Stepwise changes to a minibinder against a TonB C-terminal domain-containing protein

The target is a TonB C-terminal domain-containing protein from Sorangium.

Target sequence: MRCLEPGEADAGWLPPSPQPEPPPDDAGAPPDGGAPDAAPIDGGVPDASIVSAPPPLVEVREPEFMNGDVPNVAKRLEKVSTDLAQCVADHGGLSGASGSVKIQFLVRVRGRAEGVEILESRGVTSDAQRCIRQFLKNRAIGTPSADPVGVTVTLSLRAAK

Starting binder sequence: SSLYEKLREALRYFLETGKASEPMLEAFRVAVKMVKKGSKKEEIRKWLKFMLGMAKDEEVKRIVRELLEELERQ

Folding the sequences together gives this model.
Amino acid sequence: MRCLEPGEADAGWLPPSPQPEPPPDDAGAPPDGGAPDAAPIDGGVPDASIVSAPPPLVEVREPEFMNGDVPNVAKRLEKVSTDLAQCVADHGGLSGASGSVKIQFLVRVRGRAEGVEILESRGVTSDAQRCIRQFLKNRAIGTPSADPVGVTVTLSLRAAK
Amino acid sequence: SSLYEKLREALRYFLETGKASEPMLEAFRVAVKMVKKGSKKEEIRKWLKFMLGMAKDEEVKRIVRELLEELERQ
């Protein structure tokens, strides 16, 4: 269990308040007026197997670690690579022959991925990225060598033959 | 140092306001330890950039960017 040292949490000081008056956004985003017709219009085959693209091939590239390592993280990600590929297939597939997703997360003593974020992506829709982020959130990903360890990993994606 | 003091102030602020996630708070604690023990500037820079990638809240992002700027002033 890690606690702050007594001297590190000095009471009596506050960081600078981050409350500059927000610039009056140009009268606030005029948010209305862009509401789409939310109702899904017919004209599509239901979700069945025809809607999904074939899942891409997912390669887990060598992870980078900060403040320690998580020796089995690549193997854990490979074991779920089919689920990650399905996120892409269910949400528009790849836009071309290949793509990538660069992911970062923290692993604490319980061995779960926390603070999962996608730093960069190519050829993958925003909905697919959200699916991947949600899938990995809190998932058991391996025992870290320190608490916490930072992990950055890239998934390389290729269209299935 | 000014970076050390700013890091401790940021940690205290986010503990009190709850604007940073638990993983982000842990990351701030690591940063404080790195500076306290005199870790190399490049190592601290990499960790702060990692923290910036974790941040979802704009205020957290701004403060981490300010910390990165302060690091470069050393």
């Amino acid at each position: 269990m890690r606690c702050l040292e007594p001297g590190e949490a000095d009471a009596g000081w506050l960081p600078p308040s981050p409350q500059p008056e927000p610039p009056p956004d140009d009268a606030g985003a005029p948010p209305d007026g862009g509401a789409p017709d939310a109702a899904p219009i017919d004209g599509g085959v239901p979700d069945a197997s025809i809607v999904s693209a074939p899942p891409p091939l997912v390669e887990v590239r060598e992870p980078e670690f900060m403040n320690g390592d998580v020796p089995n993280v690549a193997k854990r990600l490979e074991k779920v690579s089919t689920d990650l590929a399905q996120c892409v297939a269910d949400h528009g597939g790849l836009s071309g022959a290949s793509g990538s997703v660069k992911i970062q997360f923290l692993v604490r003593v319980r061995g779960r991925a926390e603070g999962v974020e996608i730093l960069e992506s190519r050829g993958v829709t925003s909905d697919a990225q959200r699916c991947i982020r949600q899938f990995l959130k809190n998932r058991a990903i391996g025992t870290p060598s320190a608490d916490p360890v930072g992990v950055t990993v890239t998934l390389s994606l290729r269209a299935a033959k | 140092s000014s970076l050390y003091e700013k890091l401790r102030e940021a940690l205290r602020y986010f503990l009190e306001t709850g604007k940073a996630s638990e993983p982000m708070l842990e990351a701030f604690r690591v940063a404080v330890k790195m500076v306290k023990k005199g870790s190399k500037k490049e190592e601290i820079r990499k960790w702060l950039k990692f923290m910036l990638g974790m941040a979802k809240d704009e205020e957290v992002k701004r403060i981490v960017r300010e910390l990165l700027e302060e690091l470069e002033r050393q």

Every structure and outcome described here comes from computation, and none has been measured.

The first step makes the change P23R in helix 2 of the starting binder, where proline rests against the target's E114. It is predicted to strengthen binding, and this design becomes the baseline, the best so far. Arginine reaches the target's L106, E114 and G115, and the binder shifts, with its Y13 leaving target P15. The wider contact probably outweighs having a positive charge near target R108.

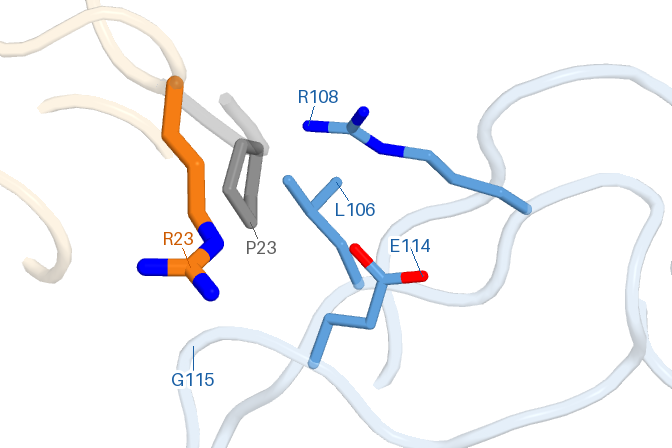
P23R beside target L106, R108, E114 and G115, with the old side chain gray, the new one orange and target residues blue. Throughout, dashed lines are the polar contacts of just the one model drawn; the text follows the consensus of the predictions, so the two can differ.

Next come A27M and K33R in helix 2 and K40S in a loop, all at binder positions without steady target contact. Predicted binding is about the same, so the baseline stays. Methionine now lies against target L106, but the binder's F50 loses a backbone hydrogen bond with target Q104, so gains and losses may cancel.

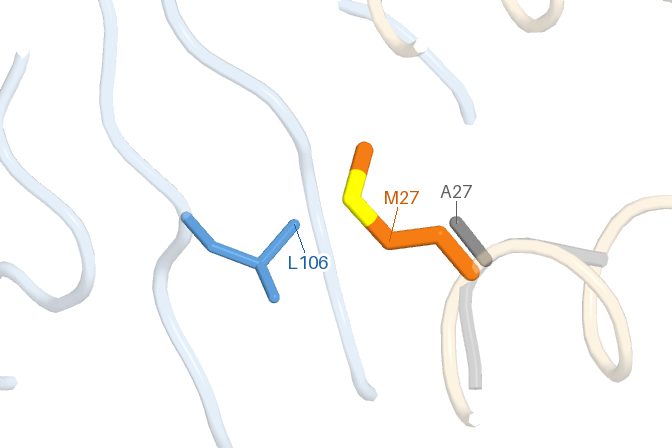
A27M with target L106.

The following step combines K6M in helix 1 with R23N and K33R. Of the old residues, only R23 touches the target, at L106, E114 and G115. The result is a far poorer predicted binder and is set aside. It cannot be placed reliably on the target, leaving no contacts to explain the loss.

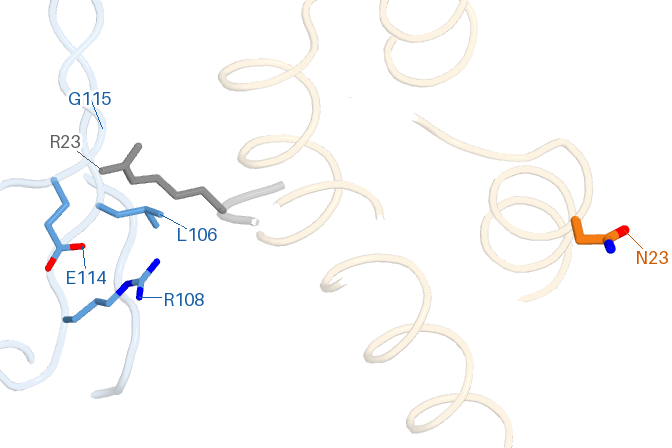
R23N overlaid on the baseline pose, with target L106, R108, E114 and G115.

R23Q and E26V in helix 2 are then joined by K46Y and F50M in helix 3. Beyond the contacts of R23, the binder's E26 forms a salt bridge with target R108, K46 leans on target M66, and F50 covers target strand residues including M66, Q104, L106 and G150. The set is computed to be strongly unfavorable, and no dependable pose emerges. Losing the broad aromatic ring is a plausible cause, though the changes cannot be separated.

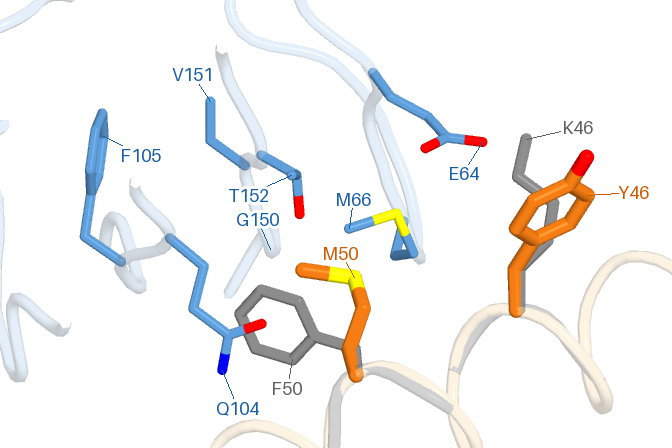
F50M and K46Y on the baseline pose, near target E64, M66, Q104 and G150.

Another step tries R23N, E26A and K33R, with I63V in helix 4. The binder's R23 lies across target L106, E114 and G115, while its E26 pairs with target R108, touches P148 and sits near the negative D147. The other two positions have no steady contact. This combination is predicted to improve binding, and all four changes enter the baseline.

Asparagine keeps the contact with target L106 and hydrogen bonds to both R108 and E114. Its neutral amide can donate and accept hydrogen bonds, which likely suits these oppositely charged neighbors. Alanine still meets target P148 without bringing a charge near D147, which the binder's R33 now grazes. R23N and K33R also appeared in the much poorer design with K6M, so the accompanying changes evidently matter.

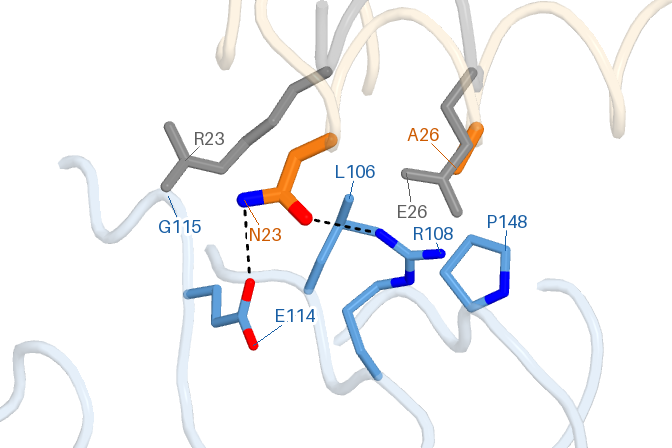
R23N and E26A with target L106, R108, E114, G115 and P148.

S2R in helix 1, K40S in a loop, and V64I and L71V in helix 4 all replace binder residues with no lasting hold on the target. They are predicted to be harmless but bring no clear gain, and are not kept. The pose shifts, yet none of the new side chains engages the target.

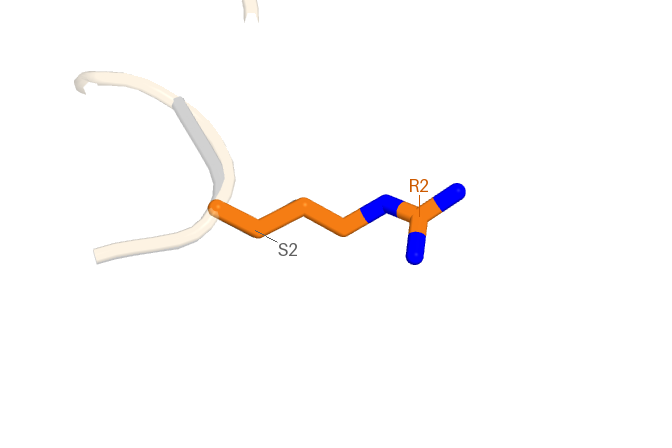
S2R, with no target residue near enough to draw.

The next changes are N23D, K46R, F50Y and G53A. In the baseline, N23 bridges target R108 and E114, K46 brushes target M66, F50 covers the target's strands, and G53 in helix 3 just reaches target Q104, E117 and L119. Together they are predicted to weaken binding and are dropped.

Aspartate and arginine form salt bridges with target R108 and E64, respectively, but the aspartate also sits close to the negative E114. In a shifted pose, tyrosine leaves target M66 and G150 for E117 and L119, and the binder's K56 loses its salt bridge with E117. The new charge pairs apparently do not make up for the disturbed packing and the repulsion.

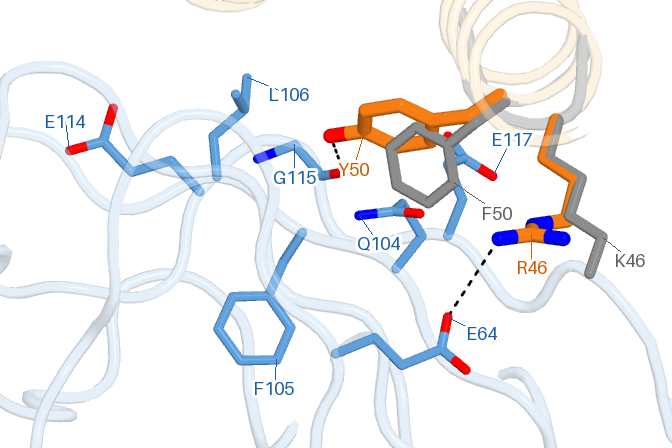
F50Y and K46R with target residues including E64, Q104, L106 and E117.

The loop change S21D comes with N23E, A26E and G53P. The binder's S21 has no steady contact, N23 bonds to target R108 and E114, A26 rests on target P148, and G53 skims target Q104, E117 and L119. This design is a poorer predicted binder than the baseline. Proline packs against the residues that glycine only skimmed, and the binder's E26 pairs with target R108. However, position 23 loses its hydrogen bonds, and the new glutamates approach target E114 and D147, where like charges probably repel.

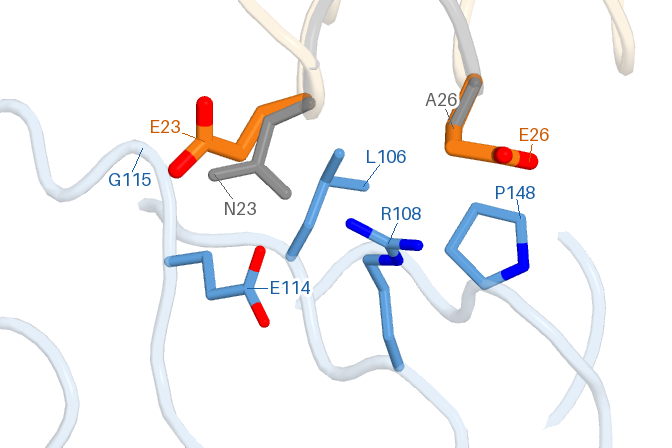
N23E and A26E with target L106, R108, E114, G115 and P148.

W47V, G53N and M54N all fall in helix 3. Here W47 lies on target M66 and N67, G53 makes its light contacts, and M54 presses on target L106. The changes are predicted to impair binding severely. The binder adopts a different pose, with valine only grazing target L106 and R108, N53 out of contact, and N54 over at target M66 and N67. The two large nonpolar side chains likely help hold this helix in place.

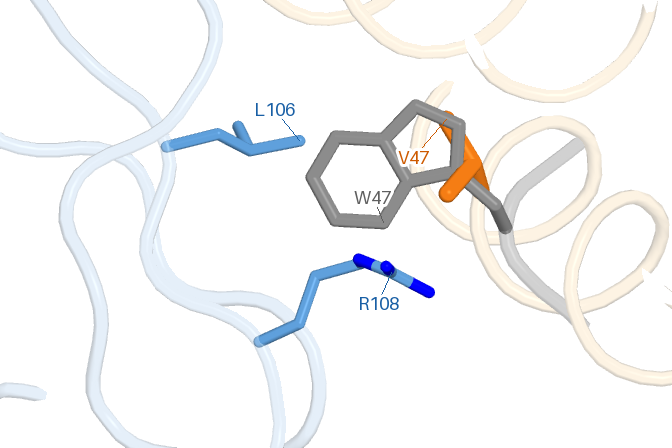
W47V with target L106 and R108.

K37E reverses a charge in helix 2, where the lysine has no steady partner on the target. Predicted binding hardly moves, and the baseline is retained. The glutamate finds no partner either, although the binder's R33 gains a hydrogen bond to target N67.

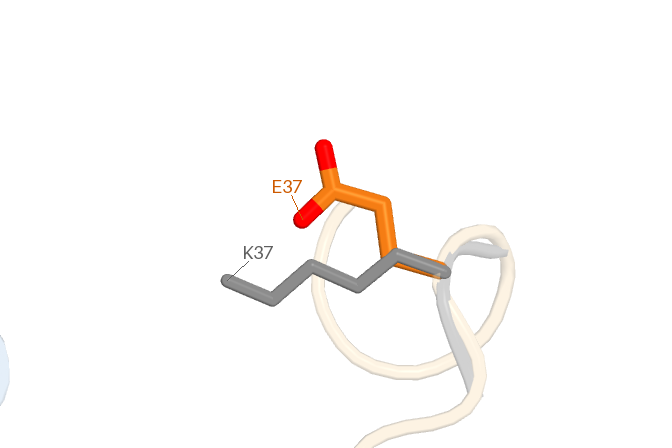
K37E, with no target residue close enough to show.

E16R reverses a charge in helix 1, also at a position without steady target contact. It is computed to be neutral and is not carried forward. Arginine stays off the interface too, which probably explains the lack of effect.

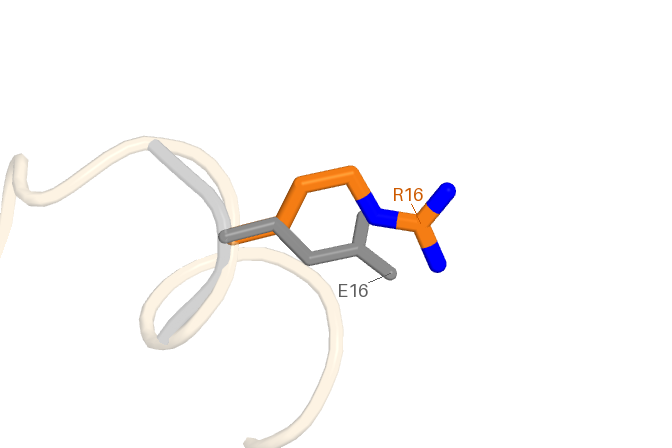
E16R, with no target residue within drawing range.

E22D, A26E and K56E follow. The binder's E22, in helix 2, lightly touches target R108, A26 sits on target P148, and the loop residue K56 forms a salt bridge with target E117. This step is predicted to be harmful. Aspartate still only brushes target R108, and the binder's E26 lies against R108 and P148 without a salt bridge. The clearest suspect is position 56, where attraction to target E117 becomes repulsion, though that change is not tested alone.

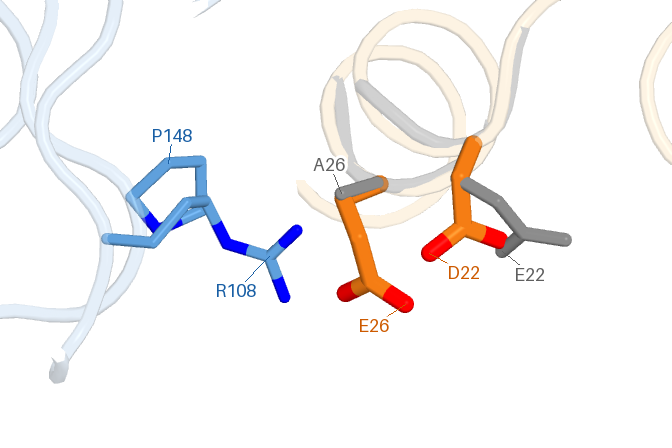
A26E and E22D with target R108 and P148.

N23L alone replaces the amide that touches target L106 and hydrogen bonds to R108 and E114. It is predicted to weaken binding greatly. Leucine fits against the same residues, but its side chain cannot form hydrogen bonds, and the backbone bond between binder F50 and target Q104 also disappears. Since leucine and asparagine are similar in size, the comparison suggests that polar chemistry matters here beyond filling space.

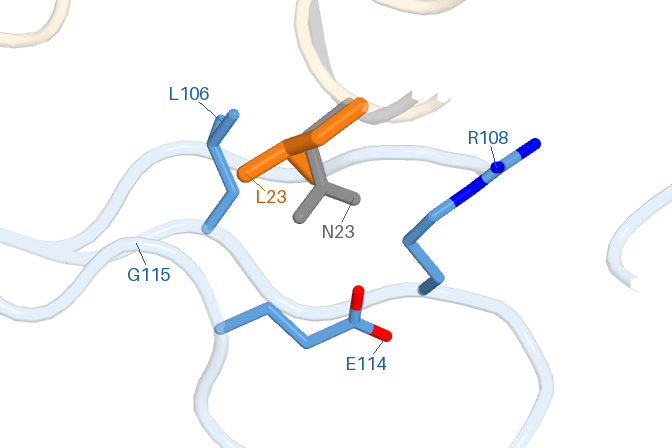
N23L with target L106, R108, E114 and G115.

N23R exchanges that same bridging asparagine for the arginine of the first step. The change is computed to be highly unfavorable. Arginine again lies across target L106, E114 and G115, but without the amide's hydrogen bonds. The pose shifts, and binder F50 loses its bond with target Q104 and its contact with V151. A residue that improved on proline can thus fall well short in a later baseline, perhaps partly because its charge suits target R108 poorly.

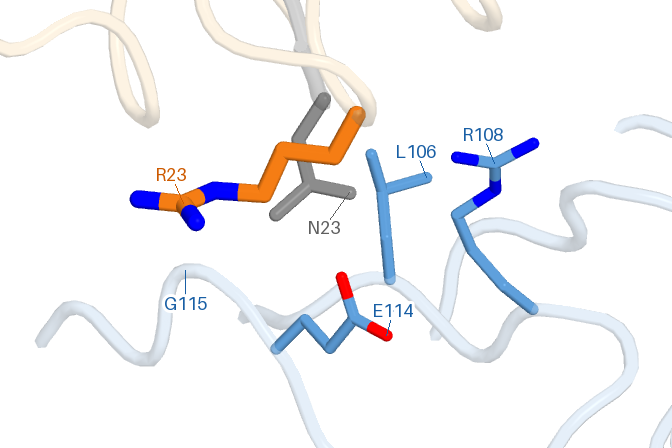
N23R with target L106, R108, E114 and G115.

V30N, R33L, K46L and F50N span helices 2 and 3. The binder's V30 nestles against target N67 and P148, R33 and K46 brush target D147 and M66, and F50 spreads over target M66, Q104, L106, G150 and V151. The variant is a much poorer predicted binder, with no trustworthy placement. Putting small polar residues at two nonpolar packing positions probably removes much of the grip.

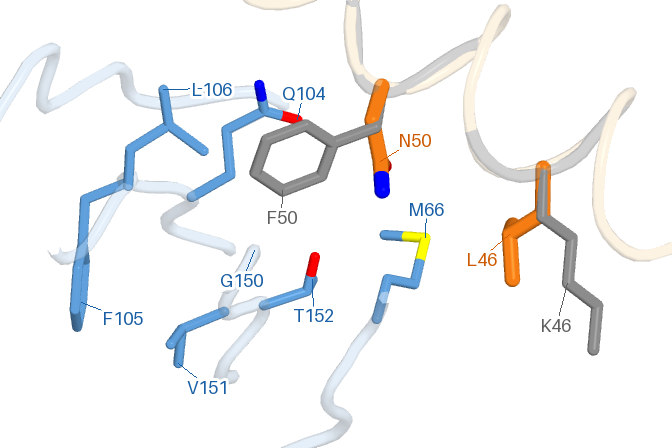
F50N and K46L on the baseline pose, near target M66, Q104, L106 and G150.

In another step, F50N accompanies E22R and R33E. The binder's E22 and R33 make only glancing contact with target R108 and D147, whereas F50 lies broadly on the target's strands. These changes are predicted to be very harmful, and the pose is again uncertain. Loss of the ring may be responsible, though both charge reversals could also bring like charges together.

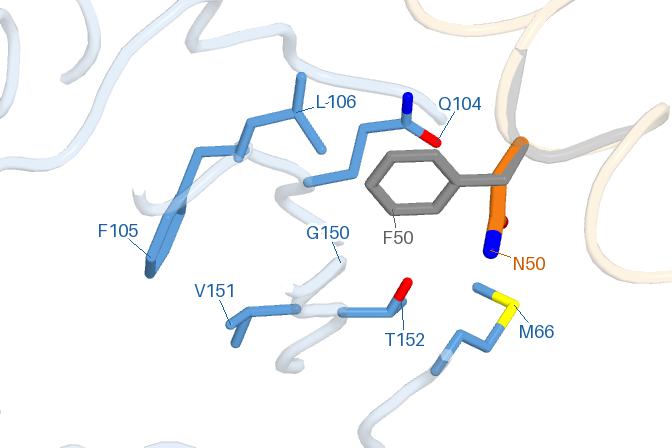
F50N on the baseline pose, near target M66, Q104, L106 and G150.

V30Q, W47F and F50T alter the valine on target N67 and P148, the tryptophan on target M66 and N67, and the phenylalanine on the target's strands. They are predicted to impair binding sharply, leaving no reliable pose to inspect. Every design lacking an aromatic ring at binder position 50 has so far ended this way, which points to F50 as an anchor, although it has never been changed alone.

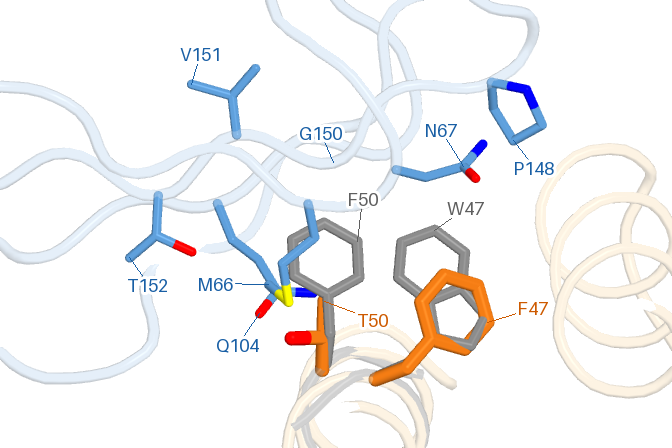
F50T and W47F on the baseline pose, near target M66, N67, Q104, P148 and G150.

E5R in helix 1 and V64I in helix 4 are combined with G53V. The first two positions have no steady target contact, and the glycine scarcely reaches target Q104, E117 and L119. This design is a better predicted binder, and all three changes are kept. Valine packs against those same target residues, while the other new side chains stay off the interface. Filling the space beside glycine is the likeliest reason, even as binder W47 loses contact with target N67 and F50 with target V151, but G53V is not tested by itself.

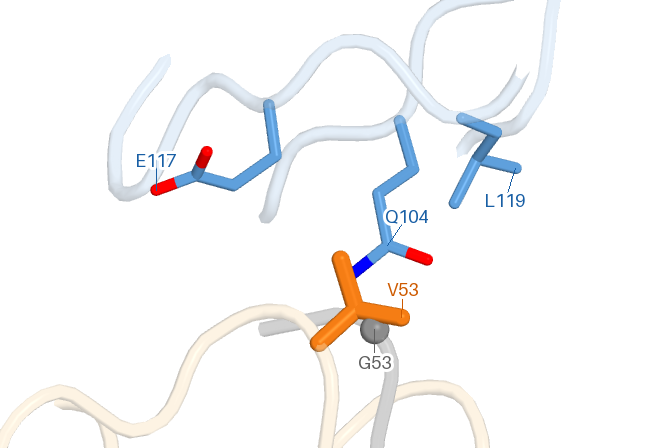
G53V with target Q104, E117 and L119.

That design is the best overall, a far better predicted binder than the start, with a confidently modelled interface. It carries E5R, P23N, E26A, K33R, G53V, I63V and V64I.

Final binder sequence: SSLYRKLREALRYFLETGKASENMLAAFRVAVRMVKKGSKKEEIRKWLKFMLVMAKDEEVKRVIRELLEELERQ

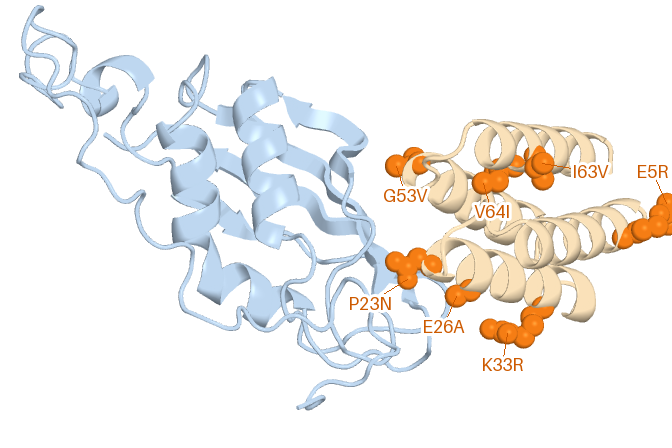
The final complex, with the target pale blue, the binder pale orange and side chains that differ from the start as orange spheres.

Against this target, the predictions favor a nonpolar face on binder helices 2 and 3. At its center is phenylalanine 50, lying on target M66, Q104, F105, L106 and G150. Around it, tryptophan 47 meets target M66 and P148, methionine 54 meets L106, valine 30 meets N67 and P148, and a compact side chain such as valine at 53 meets Q104, E117 and L119. At the edges, they favor asparagine at binder position 23 to hydrogen bond with target R108 and E114, a small neutral residue at 26 against P148, and a positive charge at 56 facing E117.

The predictions disfavor replacing the binder's N23 with leucine or arginine. With less certainty, because the changes came in groups, they also disfavor acidic residues at binder positions 23, 26 and 56, tyrosine at 50, and smaller or polar residues in the nonpolar face. Changes confined to positions away from the target make little predicted difference.